Interviewer: The target is a DUF3277 domain-containing protein from Pseudomonadota: MELTHVIVPKTSIGGVTIGENISKVQARLSGRYKTENGAHSLTIENGLITAYHDADGIISALSCNADFKGNFENRLWPGMTVADVLKHSRQQVAWSGFVQIDQISGVGLSLPEECDDFDALTDHLDLDFVFNELWVYVF

The starting nanobody, numbered sequentially along its chain, is: QLQLVESGGGLVQAGGSMRLSCAASGFTLGAYMGWHRQAPGKQRELVAKILFGKIYYDDSVKGRFTISRDNTKNTVYLQMNSLKVEDTAVYYCAAKLVIDDERYTYWGQGTQVTVSS

Structure prediction before any mutation:
Amino acid sequence: MELTHVIVPKTSIGGVTIGENISKVQARLSGRYKTENGAHSLTIENGLITAYHDADGIISALSCNADFKGNFENRLWPGMTVADVLKHSRQQVAWSGFVQIDQISGVGLSLPEECDDFDALTDHLDLDFVFNELWVYVF
Amino acid sequence: QLQLVESGGGLVQAGGSMRLSCAASGFTLGAYMGWHRQAPGKQRELVAKILFGKIYYDDSVKGRFTISRDNTKNTVYLQMNSLKVEDTAVYYCAAKLVIDDERYTYWGQGTQVTVSS
């Protein structure tokens, strides 16, 4: 019923869980949180959390924006800078439109649409660049 | 054996429709799937991509093409409507993955789409 501040790789953001049906999620949130349906998404609180789903409504990926107050192990959170990522990780992989750290699958940060396939974050991003979006995924 | 296999190509008249499929075997499709095309004498270009639930289309196909995926079938689709002669190309699907901090790109072998006037 109430959104939390918990991020769980491969599993959930704020209590919204991969594998749930968006109709059940929307019913639990109704009357408490603003929700909006897209073609393949359920947006909660103007993008605080967004659930991405298949044609049957089954959630397969989640995102949260920089207004989300949770983090993963004090190492990943939406709104962190490149400098923050470098401080909180030993390795970073920028591939396929997002950043993964330290072999941790199922959670990562969105890259800018035009940025992909670089060996170091600082190849194309300044230390003060802000990652405004964090993903949780099962893929 | 890791592969992407495209299907659904062929000959179609201008104004027609065609649906391409790309099935992955030997691995599970990740967050990124893209469709590219290569016309005779041109370089391969991105047509559409999915990253998680976000979708990008090249301006030349926007409004006419729709990319989608079916995770239960480990397959990505490209629905092509209102086809034009300039859409004639070999169409390739691509998957990008990160596994254990290693970067992987897989390409299909391609399927020919020919649009006749």

Designer: Every structure and binding outcome here is predicted rather than measured.

Interviewer: Does the replacement A31P send binding up, down or leave it flat?

Designer: Flat, by prediction. In the binder's CDR1, Ala31 only grazes target Phe139, while the proline ring rests against it. That closer contact brings no clear gain, so the starting design remains the running best.

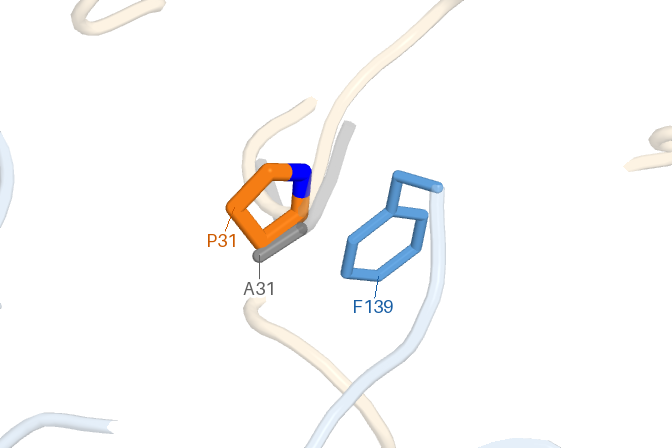
A31P is shown beside target Phe139, with the old side chain gray, the new one orange and the target blue. The close-ups each come from a single predicted structure, whose polar contacts are dashed; a bond that most other predictions lack is treated as absent in the text.

Interviewer: What is the expected outcome of G30N/V98S?

Designer: Much weaker predicted binding, with no reliable pose. Binder Gly30 only brushes target Phe139, but Val98 in CDR3 sits against target Val93 and Trp95. Serine may give up that nonpolar packing, though either replacement could be responsible.

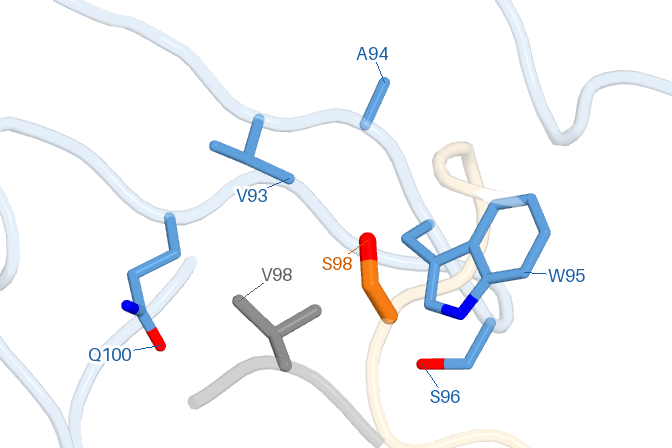
V98S is overlaid on the earlier pose, near target Val93, Trp95 and Gln100.

Interviewer: How does Y104L compare with the running best?

Designer: It probably matches it, and is not kept. This CDR3 position hydrogen-bonds to target Trp95 through its backbone, which leucine does as tyrosine does. Binder Asp101 adds hydrogen bonds to target Gln91 and Gln103, without evident benefit.

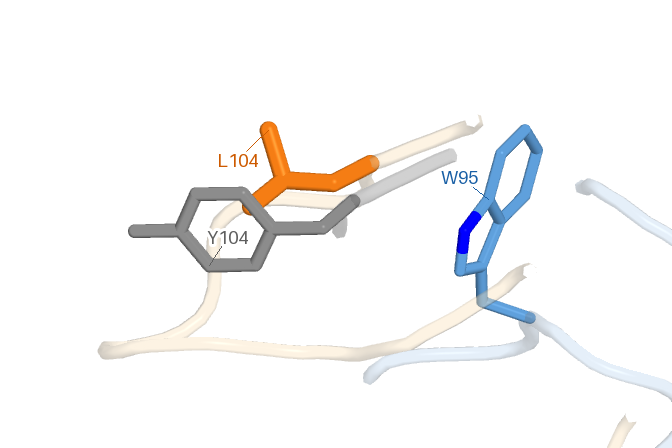
Y104L is shown with target Trp95.

Interviewer: Up, down or flat for F52E?

Designer: Sharply down, in the prediction. Phe52 in the binder's CDR2 nestles among target Ala61, Phe98, Trp135 and Tyr137, whereas the glutamate variant cannot be placed with confidence. This largely aromatic patch presumably resists burying a charge.

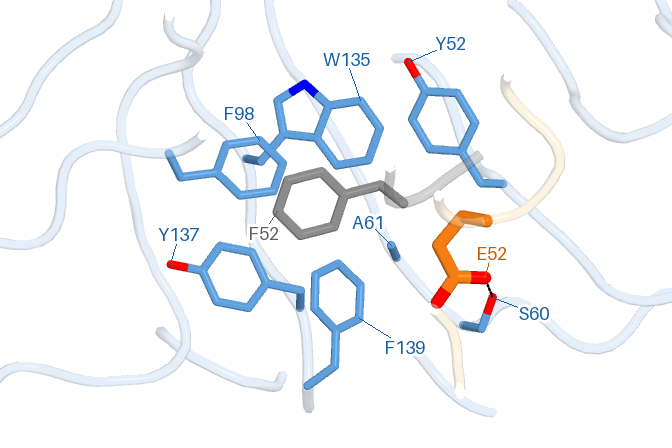
F52E is shown among target Ala61, Phe98, Trp135 and Tyr137.

Interviewer: What should we expect from R103V?

Designer: Essentially unchanged predicted binding, so arginine stays. In CDR3, valine keeps Arg103's contact with target Trp95 but loses target Val93 and the salt bridge to Asp119. New contacts elsewhere may compensate, including a hydrogen bond from binder Lys49 to the backbone of target Glu113.

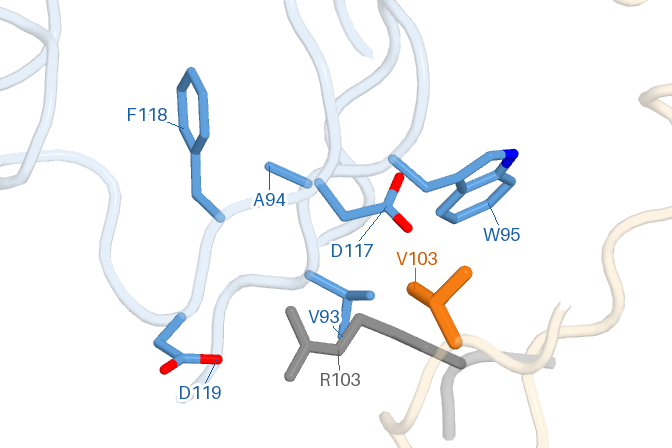
R103V is shown with target Val93, Trp95 and Asp119.

Interviewer: How does D100I fare against the running best?

Designer: It probably underperforms by a wide margin. Binder Asp100, in CDR3, hardly reaches target Gln103, yet isoleucine leaves the complex without a dependable pose. The contacts don't explain this.

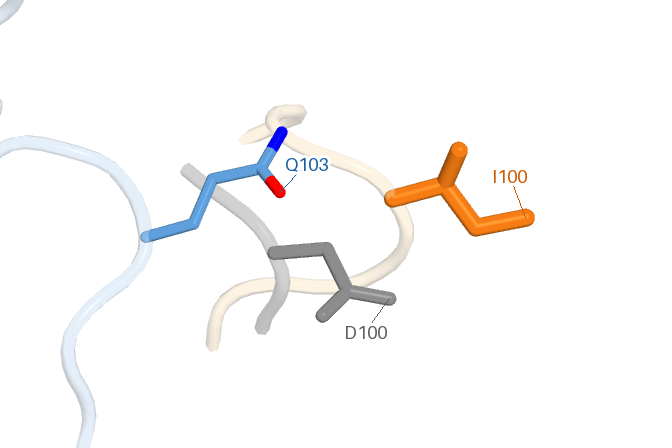
D100I is overlaid on the earlier pose beside target Gln103.

Interviewer: Which way does G53E move binding?

Designer: Up, as predicted, making it the running best. Gly53 in CDR2 skims target Tyr52 and Trp135, while glutamate lies against target His40, Tyr52 and His53. The pose also shifts: binder Tyr32 and Lys49 gain hydrogen bonds to target Asp116 and the Glu113 backbone, respectively, while losses include binder Arg103's salt bridge to target Asp119. The benefit may owe as much to that rearrangement as to the glutamate's own contacts.

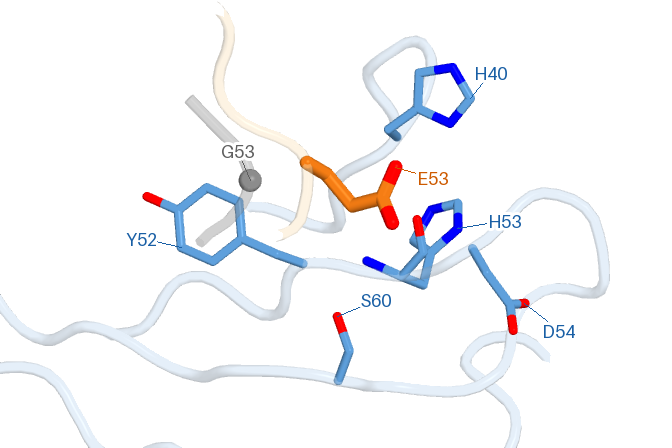
G53E is shown with target His40, Tyr52 and His53.

Interviewer: What is the expected effect of adding V98E?

Designer: Improved predicted binding, and it is carried forward. In the shifted pose, binder Val98 touches target Trp95 and Phe139. Glutamate keeps both and hydrogen-bonds to target Gln100, suggesting that the site suits a carbon stem with a polar tip. Binder Asp101 also gains a salt bridge to target Lys10 and contact with Ser105.

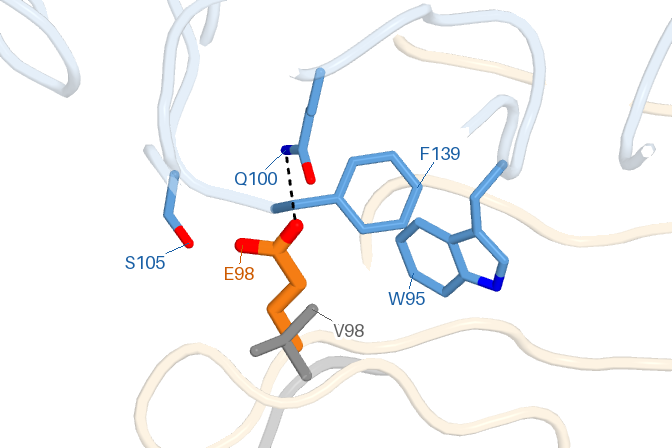
V98E is shown with target Trp95, Gln100 and Phe139.

Interviewer: How does A31P/M33V measure up to the running best?

Designer: It probably outperforms it, and both CDR1 replacements are kept. Proline, like alanine in this pose, rests on target Phe139, and neither residue at binder position 33 holds a steady target contact. Binder Glu98 gains a backbone-to-backbone hydrogen bond with target Phe139. The pair may subtly reshape the loop, but since proline alone is neutral in the starting design, neither can take sole credit.

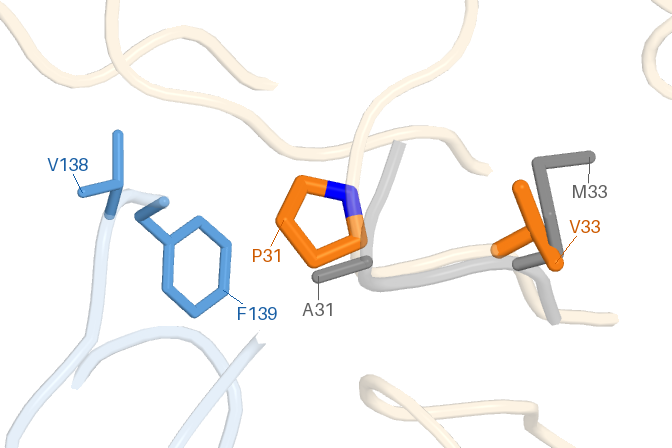
A31P/M33V is shown with target Val138 and Phe139.

Interviewer: Is binding up, down or flat with R103T?

Designer: Far down, by prediction. Binder Arg103 lies across target Val93 and Trp95. Threonine keeps only Trp95, adding a hydrogen bond to it, while binder Glu98 loses its hold on target Trp95 and Gln100, and binder Lys49 loses a bond to the target's Cys115 backbone. Valine is tolerated here in the starting design, so the cost may depend on the newer pose or on threonine's polarity.

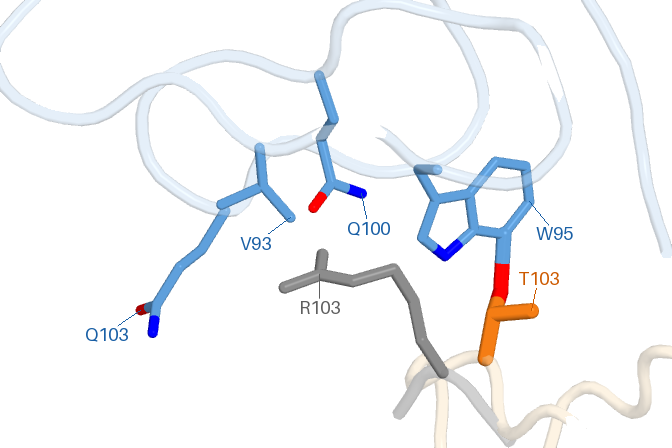
R103T is shown with target Val93, Trp95 and Gln100.

Interviewer: What outcome is expected for Y56N/L97W?

Designer: Greatly diminished binding, as modelled. Tyr56 in CDR2 covers target Glu113 and Glu114, whereas asparagine reaches only Glu113, albeit with a hydrogen bond. In CDR3, tryptophan grazes target Trp95 and Phe139 just as Leu97 does. Binder Lys49 and Glu98 each lose a hydrogen bond to the target's backbone, and either replacement could be the cause.

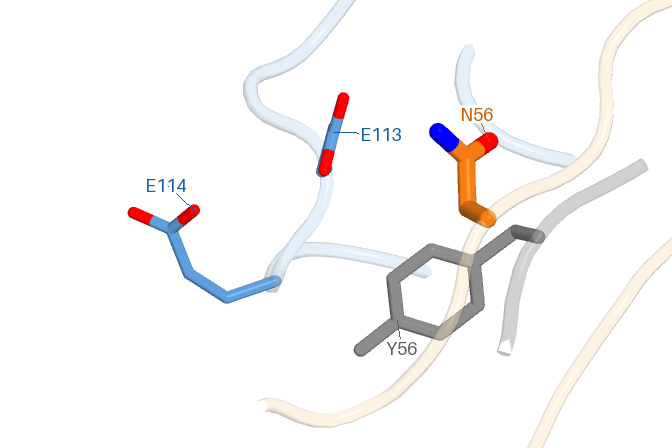
Y56N is shown with target Glu113 and Glu114.

Interviewer: How does P31Y compare with the running best?

Designer: It probably falls far short. Tyrosine retains proline's contact with target Phe139 and adds hydrogen bonds to target Trp95 and Ser96. However, binder Tyr32 and Leu51 both come away from Phe139, and Tyr32 also leaves Ser96. The larger ring may displace its neighbours.

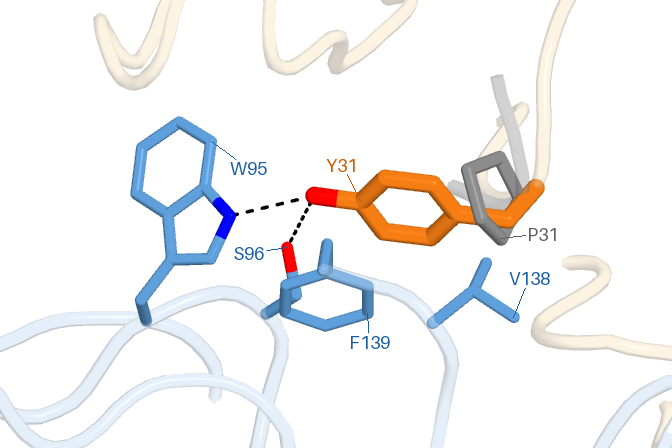
P31Y is shown with target Trp95, Ser96 and Phe139.

Interviewer: Up, down or flat for Y56H/L97W?

Designer: Down, in the prediction. Histidine preserves tyrosine's contacts with target Glu113 and Glu114, and binder Trp97 again adds little, but binder Tyr32 and Lys49 lose their links to target Asp116. With L97W common to both steps, the smaller drop suggests that histidine stands in for tyrosine better than asparagine does. The tryptophan's own effect remains unknown.

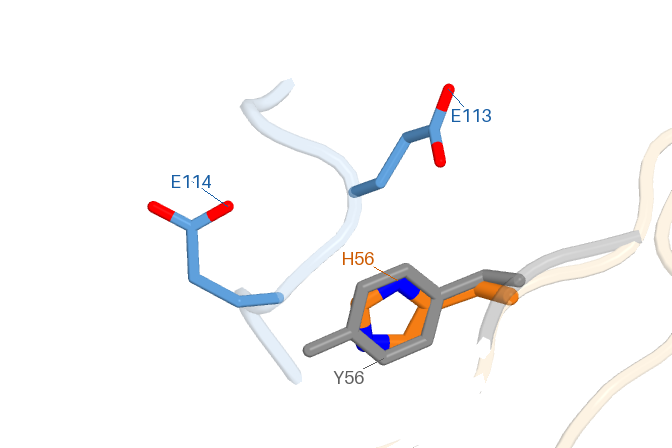
Y56H is shown with target Glu113 and Glu114.

Interviewer: What do you expect from P31V/L51N?

Designer: Much poorer predicted binding, with no trustworthy pose. Binder Pro31 meets target Phe139, and Leu51 in CDR2 meets both Phe98 and Phe139. A polar amide plausibly suits those rings less than leucine does, though losing proline may also matter.

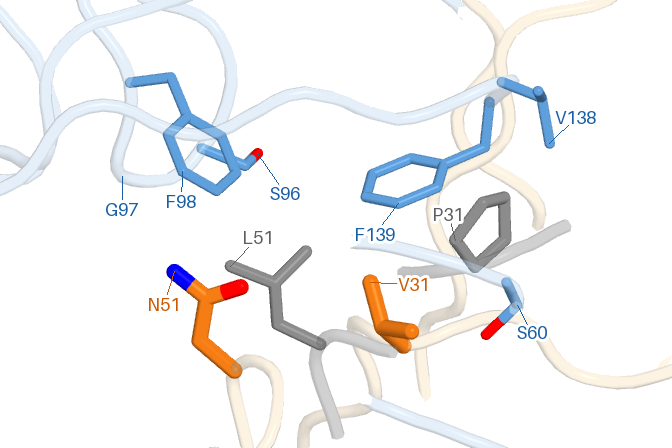
P31V/L51N is shown with target Gly97, Phe98 and Phe139.

Interviewer: How does E98I stand against the running best?

Designer: It probably underperforms. Isoleucine packs against target Val93, Trp95, Phe98 and Gln100, but glutamate's hydrogen bonds to Gln100 and the Phe139 backbone are gone. The pose shifts, and binder Tyr32 loses target Asp116 and Phe139. Extra nonpolar contact apparently cannot replace that polar anchoring.

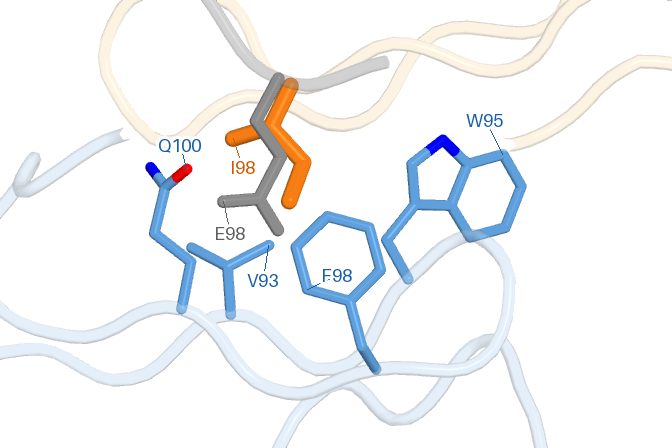
E98I is shown near target Val93, Trp95, Phe98 and Gln100, with the old binder overlaid on the new pose.

Interviewer: Does E53G move binding up, down or not at all?

Designer: The prediction is flat, so glutamate stays. Glycine gives up packing against target His40, Tyr52 and His53, keeping only a faint touch on His40. Despite the earlier gain from G53E, those contacts seem dispensable once the later replacements are present.

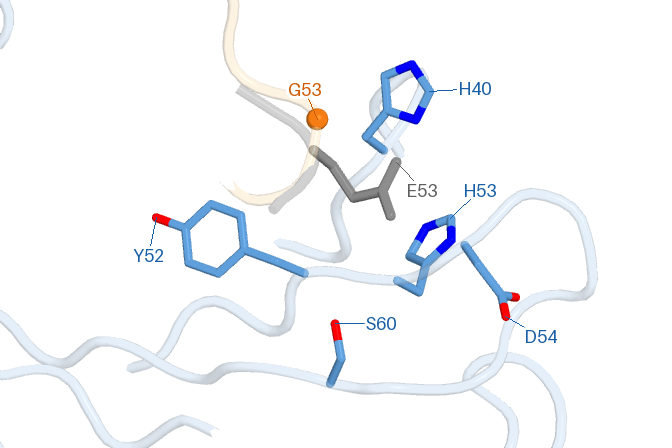
E53G is shown with target His40, Tyr52 and His53.

Interviewer: Which design comes out best overall?

Designer: The one carrying A31P/M33V/G53E/V98E, predicted to bind far better than the start, with a confidently modelled interface: QLQLVESGGGLVQAGGSMRLSCAASGFTLGPYVGWHRQAPGKQRELVAKILFEKIYYDDSVKGRFTISRDNTKNTVYLQMNSLKVEDTAVYYCAAKLEIDDERYTYWGQGTQVTVSS

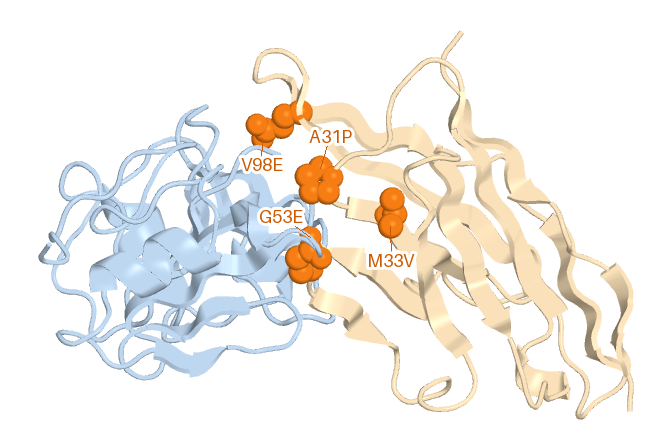
The whole final complex shows the target in pale blue and the binder in pale orange, with the A31P/M33V/G53E/V98E side chains as orange spheres.

Interviewer: What does this target want from a binder?

Designer: The predictions favor nonpolar cover for its aromatic surface. Binder Phe52 sits among target Phe98, Trp135 and Tyr137, while Leu51 and a compact residue at binder position 31 meet target Phe139. At binder position 98 they favor glutamate, which both lies against target Trp95 and hydrogen-bonds to Gln100, with binder Arg103 also resting on Trp95.

Around that core, they favor complementary polar groups: binder Lys49, Lys96 and Tyr32 engage the target's acidic loop from Glu113 to Asp117, binder Tyr56 lies against it, and binder Asp101 pairs with target Lys10. Binder positions 104 and 53 look more forgiving, the latter only in the final design.

The predictions argue against a charge at binder position 52, a bulky ring at 31, isoleucine at 98 or 100, and threonine at 103. They also suggest that a new hydrogen bond is a poor trade when neighbouring residues lose their contacts.